Side-chain swaps in a minibinder against dihydrofolate reductase

This site on an Actinomycetaceae dihydrofolate reductase mixes nonpolar side chains with arginines and exposed backbone. A binder must cover the greasy surface while compensating polar groups for the water they lose.

Target sequence: MLIAQIWAEAHDHALAKGLRLPWNVPEDSAFFRAAVRGRPVMMGRKTWISAGRRPMPHSPTIVVSTQQDFEVPGAQLATHLDEAFALARATGADAAWVCGGAGIYAETRECSHILIRTVIDADVDADIFAPAIGPGWELRLRSPGNDWHTSRAGLRYRYEAWARPGVAIPQNLLPATPDAAWQVA

Starting binder: MNFIEYSEDNAEEAYEMMKQELKDFLEDGDGNDPEWDKFYRDNVKDLKKMAEEERRRKRRRRR

This is the structural model for those sequences.
């Protein structure tokens, strides 16, 4: 089973300021919904709370928390990462999504195979950041190939698909993107 | 939709963000998915209630 991380960031890996996204890109929300549909999603306790304490539509939802008695109605609790991966494998899916937050991205990065990043072309005020994509990752695909999408909300953005050396990205893991196909990077 | 860590208790700001997410969902080509519709609307309803409770607390402190 492949482990894939999905997130959007502005310049300097900016994720958020407090509870606030410092941008609006409606196309990325649609991209996220399309990407996670039909596969298990893994998230931290704080992300579960921010999602309204409810499971992701169309996706088996796994919440990672060391609090053994933490209630997750409609989802499954994992008290450590090995348990979370076992629950994801038990769905029979070929891949599982890691959907945040920043701590869960950092803790799962070493065991992940694929990274799907949306880059927002903006400088924003932020106090929460995504982990940098470090050595050991290859940029495989981007959309658009050498330019930017323009959101109906005005900001420019792009999608990137990264993988570990020797890992193939399944074509059915990648949702369609507006006005362009995924291109070899 | 990004999942940001819900770190603290600014219900008014969370409410405004979720309203924007619902609005954007309804404008999308698949904006009639009943499970995503329910997800967004239930979140907006919960956050609206939390934001109203926050406003009441702030008014009581000013008296």
């Amino acid at each position: 089973m492949l482990i894939a991380q999905i997130w959007a960031e502005a310049h300097d890996h900016a994720l958020a300021k407090g509870l606030r996204l410092p941008w609006n890109v409606p196309e990325d929300s649609a991209f996220f919904r399309a990407a996670v549909r039909g596969r298990p999603v893994m998230m931290g306790r704080k992300t579960w709370i921010s999602a309204g304490r409810r499971p992701m539509p169309h996706s088996p939802t796994i919440v990672v928390s060391t609090q053994q008695d933490f209630e997750v109605p409609g989802a499954q609790l994992a008290t450590h990462l090995d348990e979370a991966f076992a629950l994801a494998r038990a769905t029979g899916a070929d891949a599982a999504w890691v959907c945040g937050g920043a701590g869960i991205y950092a803790e799962t990065r070493e065991c992940s195979h694929i990274l799907i990043r949306t880059v927002i072309d903006a400088d924003v005020d932020a106090d929460i950041f995504a982990p940098a994509i470090g050595p050991g990752w290859e940029l495989r695909l981007r959309s658009p190939g050498n330019d930017w999408h323009t959101s109906r909300a005005g900001l420019r953005y792009r999608y990137e698909a990264w993988a570990r050396p020797g890992v193939a990205i399944p074509q059915n893991l990648l949702p369609a993107t507006p006005d362009a196909a995924w291109q070899v990077a | 939709m990004n999942f940001i860590e819900y770190s603290e208790d600014n219900a008014e700001e969370a409410y405004e963000m979720m309203k924007q997410e619902l609005k954007d969902f309804l404008e999308d080509g698949d904006g009639n998915d009943p499970e995503w519709d329910k997800f967004y609307r239930d979140n907006v309803k919960d956050l609206k209630k939390m934001a109203e409770e926050e406003r009441r607390r702030k008014r009581r402190r000013r008296r």

No experiment stands behind these structures or binding outcomes; all are computed predictions. Each variant was made from, and compared with, the incumbent, the best design so far. Residues belong to the binder unless labelled as the target's.

(1) F25→Y, E27→K, D33→L and F39→M altered residues that had touched, respectively, target R33, R152, R37/H58 and A51/R54/P57. The swaps made predicted binding far worse. No reliable pose emerged; removing the salt-bridging acids E27 and D33 may have contributed.

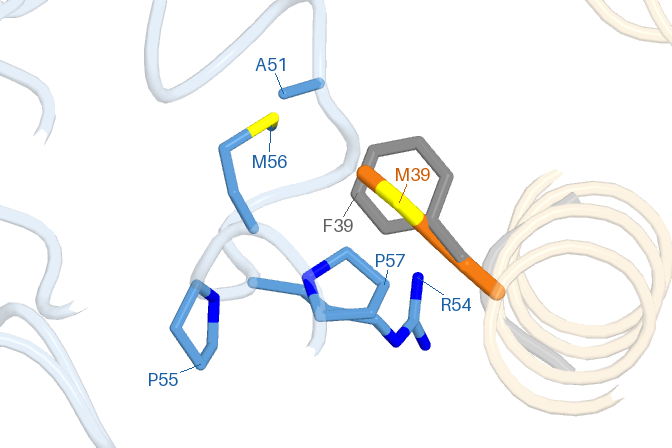
F39→M beside target A51, R54 and P57, with the old side chain gray, the new one orange and target residues blue. Each close-up shows one of several predicted models, with close polar atoms joined by dashes; the text counts only contacts that most of the models share.

(2) M17→Q and F39→W replaced side chains lying against target R20/L21 and A51/R54/P57, respectively. Predicted binding moved upward, and this variant became the incumbent. Q17 still touched target L21, and W39 kept the phenylalanine's partners. The larger ring may have covered them better, although neither swap was tested alone.

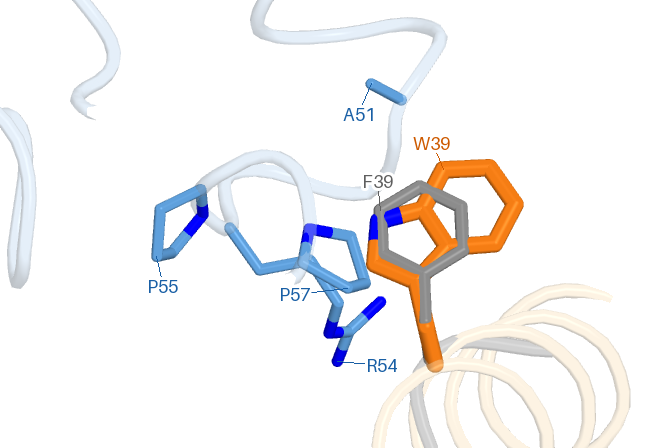
F39→W beside target A51, R54, P55 and P57.

(3) Y6→L, D28→E and D33→Y changed a ring resting on target I49 and acids paired with target R33/R152 and R37. Modeling suggested a large loss of affinity. The binder could not be placed with confidence, perhaps partly because D33 had again lost its charge.

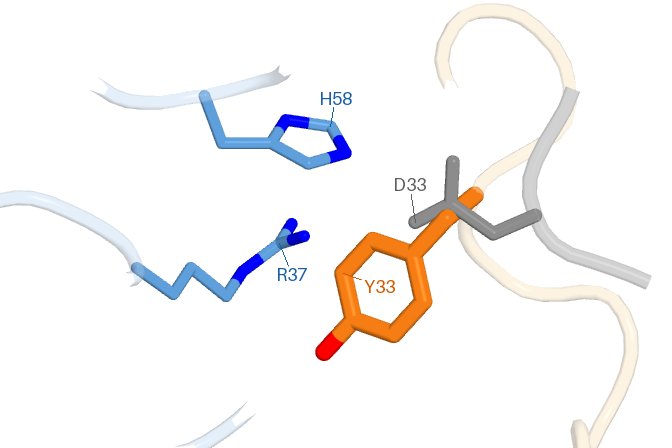
D33→Y, overlaid on the earlier pose, near target R37 and H58.

(4) E5→K, S7→N, E21→R and D28→S came together. E5 had touched target K46, S7 and E21 had grazed the target, and D28 had paired with target R33 and R152. Computed binding was stronger than the incumbent's, and the swaps were kept. K5 lay against target L19, S28 hydrogen-bonded to target R33, and W39 reached target M56. Such gains may have outweighed the lost salt bridges, including that of E27.

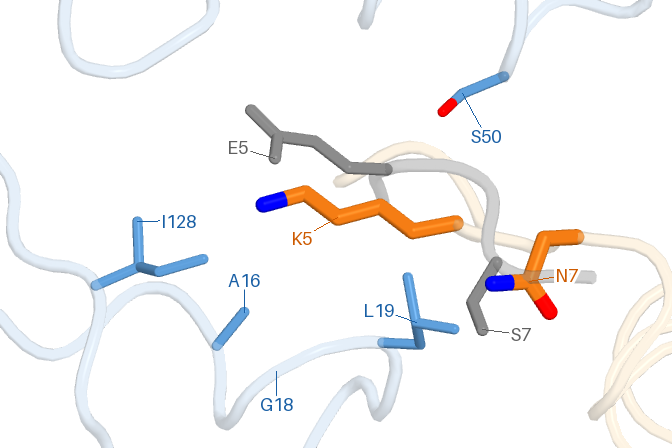
E5→K and S7→N near target G18, L19 and S50, with the old binder overlaid on the new pose.

(5) Among E12→I, E35→A and R63→Q, only E35 had a steady partner, target H58. The swaps improved predicted binding and were carried forward. A35 touched target P57 and H58, N2 and I4 reached target P22, and N10 hydrogen-bonded to the backbone of target L19. A small nonpolar residue plausibly suited the rings beside position 35, but its contribution was not isolated.

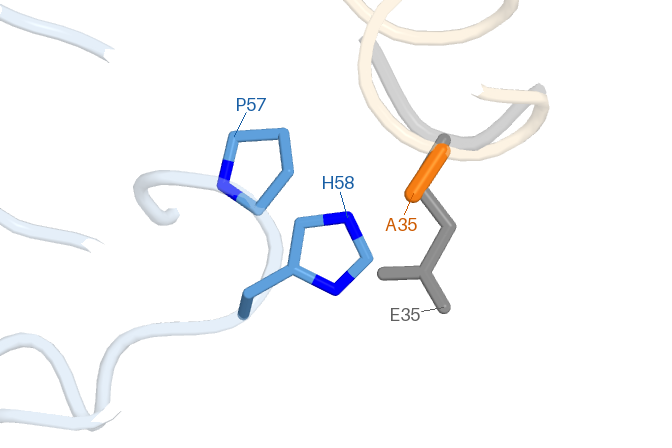
E35→A beside target P57 and H58.

(6) K5→Y and R21→Q replaced residues that only brushed the target, around its L19 and P22 respectively. The predicted direction of binding was downward. Y5 rested on target L19 and Q21 remained peripheral, while N2 and I4 left target P22, suggesting an indirect cost.

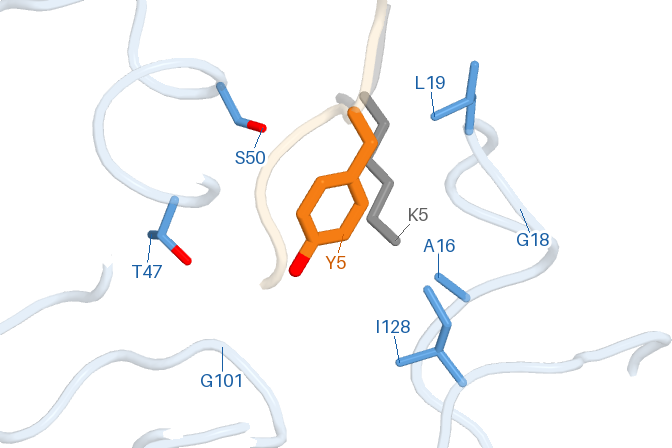
K5→Y near target G18, L19, S50 and I128.

(7) I4→Y, Q17→M and N43→Q were combined. I4 and Q17 had touched target P22, with Q17 bonding to its backbone, and N43 had hydrogen-bonded to target A51 and R54. In the model, the binder lost affinity. Y4 moved to target L21, M17 barely reached it, and Q43 kept only the hydrogen bond to target A51. The lost polar contacts were a plausible cause.

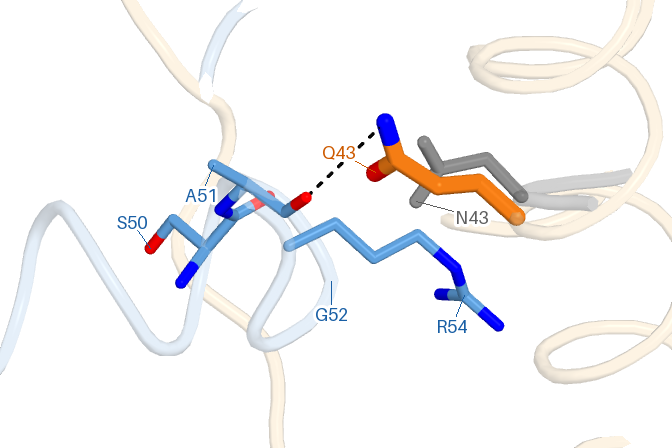
N43→Q beside target A51, G52 and R54.

(8) K5→Y, D24→Q, W36→F and W39→E altered a peripheral lysine, an acid bonded to target N24, and the tryptophans against target P57. Predicted binding was far weaker than the incumbent's. No dependable pose was found; placing a charge where W39 had covered largely nonpolar surface was one likely liability.

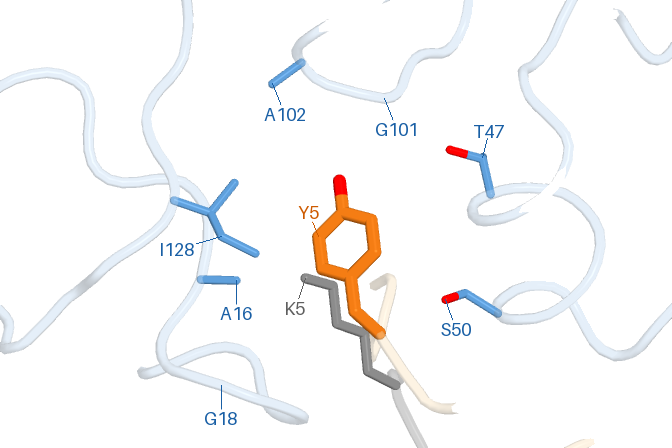
K5→Y near target A16, G18, S50 and G101.

(9) F3→M, N10→E and E13→Y replaced residues touching, respectively, the target's F32/T47/S50/A51/M56 pocket, L19 and L21. Together they worsened predicted binding. E10 formed a salt bridge with target R20 and Y13 bonded to the backbone of target L21, but M3 made no lasting contact. Vacating the pocket probably outweighed those additions.

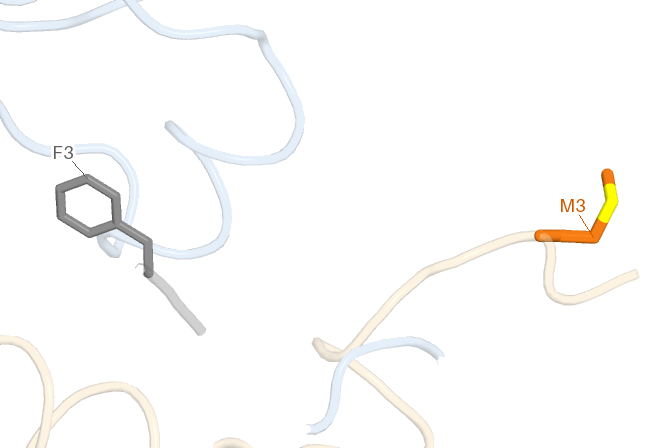
F3→M, with the old binder overlaid on the new pose and no target residue near enough to draw.

(10) E13→F, Q17→D, A35→V and Y40→L changed the respective partners of target L21, P22, P57/H58 and R33. Computed binding declined. F13 lay on target R20 and V35 kept the alanine's contacts, whereas D17 and L40 disengaged. The hydrogen bonds from Q17 and Y40 may have been missed.

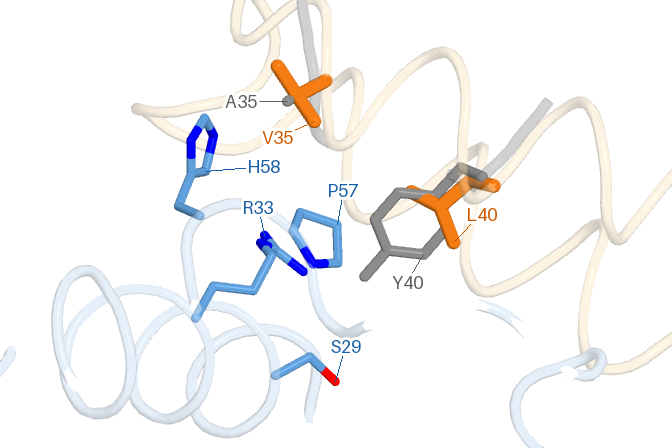
A35→V and Y40→L with target S29, R33, P57 and H58.

(11) F3→L, D24→S, F25→Y and Y40→F altered the pocket residue, the partner of target N24, and rings beside target R33. Modeling indicated a large drop in affinity. Y25 still touched target R33, but L3 no longer reached target F32 or M56, and S24 and F40 lacked their predecessors' side-chain hydrogen bonds. These losses probably added up.

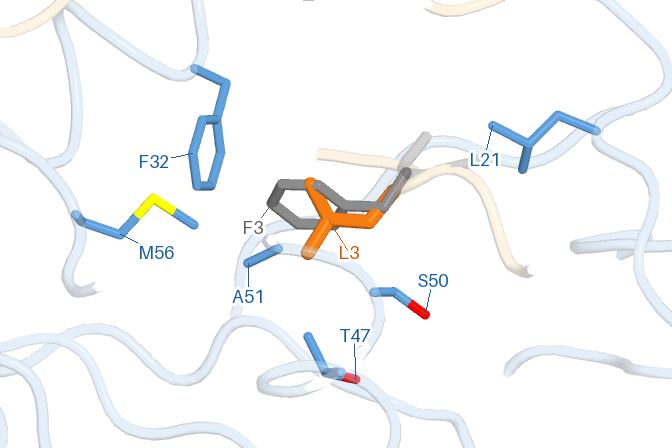
F3→L among target F32, T47, S50, A51 and M56.

(12) K5→E, Q17→M and W39→F restored starting residues. K5 had been peripheral, Q17 had bonded to target P22, and W39 had covered target A51, R54, M56 and P57. Binding was predicted to be weaker than the incumbent's. E5 met target L19 and S50, F39 kept the same partners, and M17 lost target P22. The result mirrored variant 2, again without separating ring size from the glutamine's contribution.

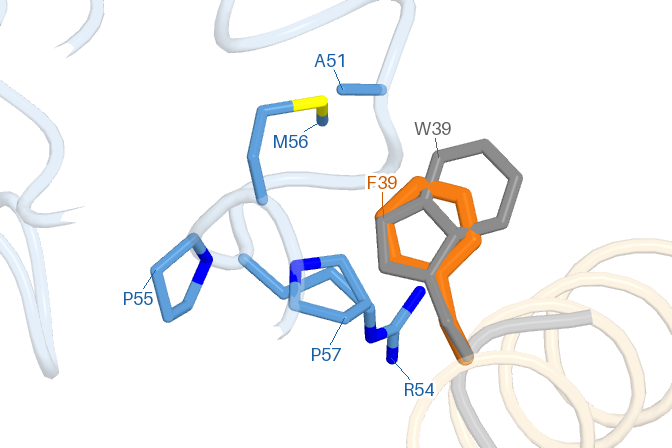
W39→F beside target A51, R54, M56 and P57.

(13) I4→V, D24→E, A35→S and Y40→A replaced residues contacting target P22, N24/P26/R152, P57/H58 and R33, respectively. They made modeled binding much worse. V4 shifted to target L21, E24 retained only target N24, S35 retained only target P57, and A40 had no steady partner. The interface appeared to have thinned in several places at once.

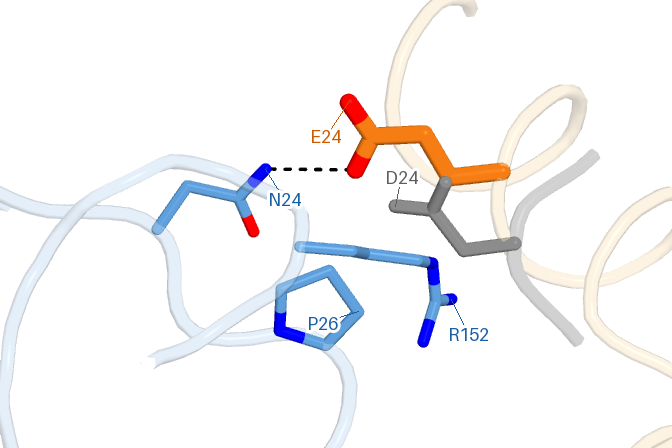
D24→E beside target N24, P26 and R152.

(14) M1→G and D42→K removed a side chain lying on target S29 and F32 and reversed a charge near target R54. Predicted binding fell steeply. With no trustworthy pose, lost nonpolar contact and repulsion from the arginine both remained possible explanations.

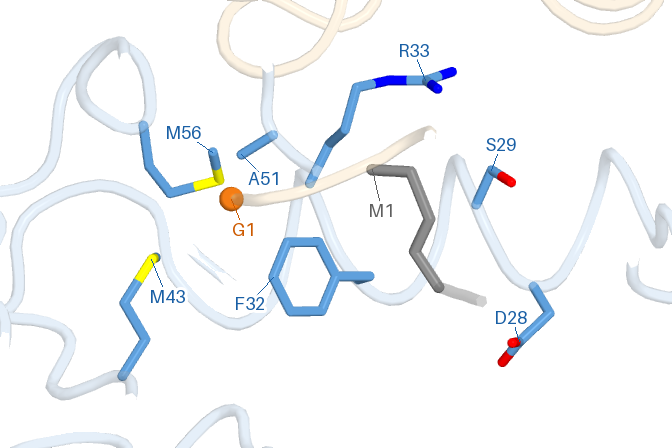
M1→G, overlaid on the earlier pose, near target S29, F32 and R33.

(15) F3→M, D24→E, Y40→F and D42→L changed the pocket residue, hydrogen-bond partners of target N24 and R33, and an acid skirting target R54. The model suggested reduced affinity. E24 still bonded to target N24 and L42 leaned on target R54, but M3 missed target F32 and T47, and F40 lacked the bonding hydroxyl. As in variant 11, positions 3 and 40 were plausible contributors.

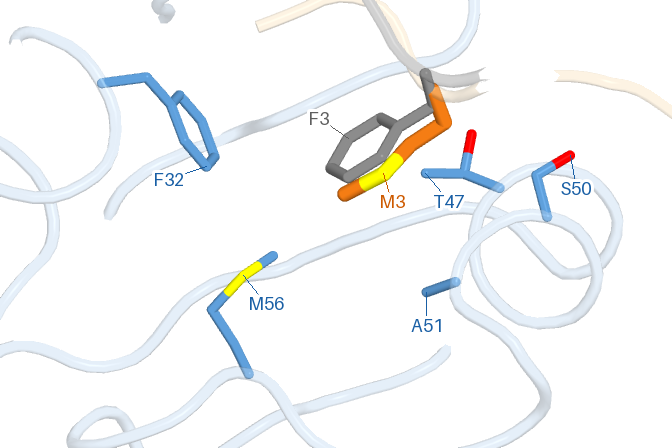
F3→M with target F32, T47, S50, A51 and M56.

(16) F25→Q and N43→T replaced a ring against target R33 and an amide bridging target A51 and R54. Expected binding was much weaker than the incumbent's. Q25 hydrogen-bonded to target R33, while T43 held target R54 but lost the target's A51 backbone. The new hydrogen bond apparently could not offset the lost aromatic contact and shorter reach.

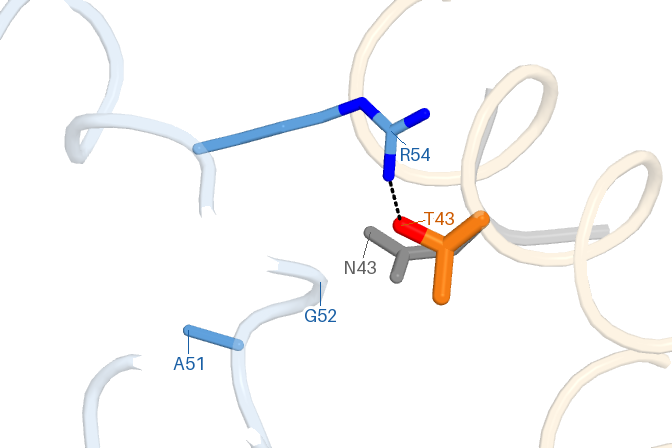
N43→T beside target A51, G52 and R54.

(17) Y6→K, N10→M and N43→L replaced a loosely engaged ring and amides bonded to the backbones of target L19 and A51. The swaps weakened predicted binding. The pose shifted: K6 had no steady partner, M10 met target K17 and G18, L43 touched target A51, and M1 left target S29 and F32. Nonpolar side chains could not replace the amides' hydrogen bonds, which may have positioned the binder.

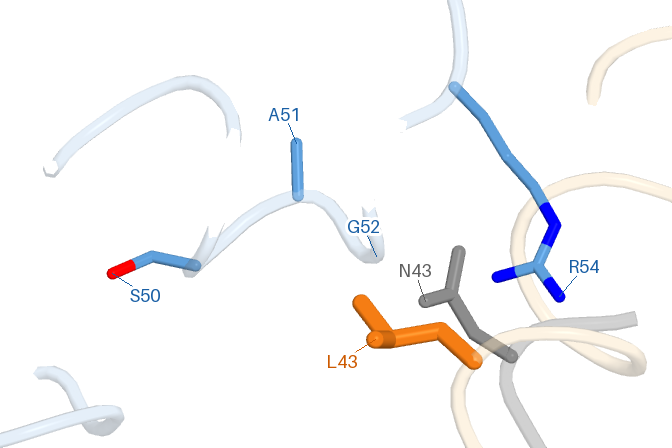
N43→L beside target S50, A51, G52 and R54.

The best design overall was variant 5, predicted to bind far better than the start. It carried E5→K, S7→N, E12→I, M17→Q, E21→R, D28→S, E35→A, F39→W and R63→Q.

Final binder: MNFIKYNEDNAIEAYEQMKQRLKDFLESGDGNDPAWDKWYRDNVKDLKKMAEEERRRKRRRRQ

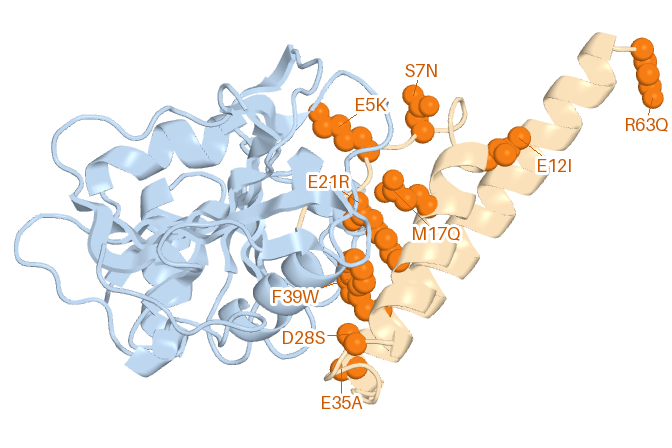
The final complex, with the target pale blue, the binder pale orange and side chains that differ from the start as orange spheres.

The predictions favored bulky nonpolar anchors: M1 and F3 near target F32, F25 and W36 along target R33, and W39 across target A51, R54, M56 and P57, with a small A35 nearby. Around these, they favored amides at positions 2, 10, 17 and 43 to bond to target backbone, a tyrosine hydroxyl at 40 for target R33, and aspartates at 24 and 33 for target N24 and R37/H58. D30 and D46 also paired with target arginines but were never varied. The predictions disfavored shrinking the anchors, making them polar, or stripping hydrogen-bonding groups from their neighbours. Because swaps always came in groups, each preference remained an inference.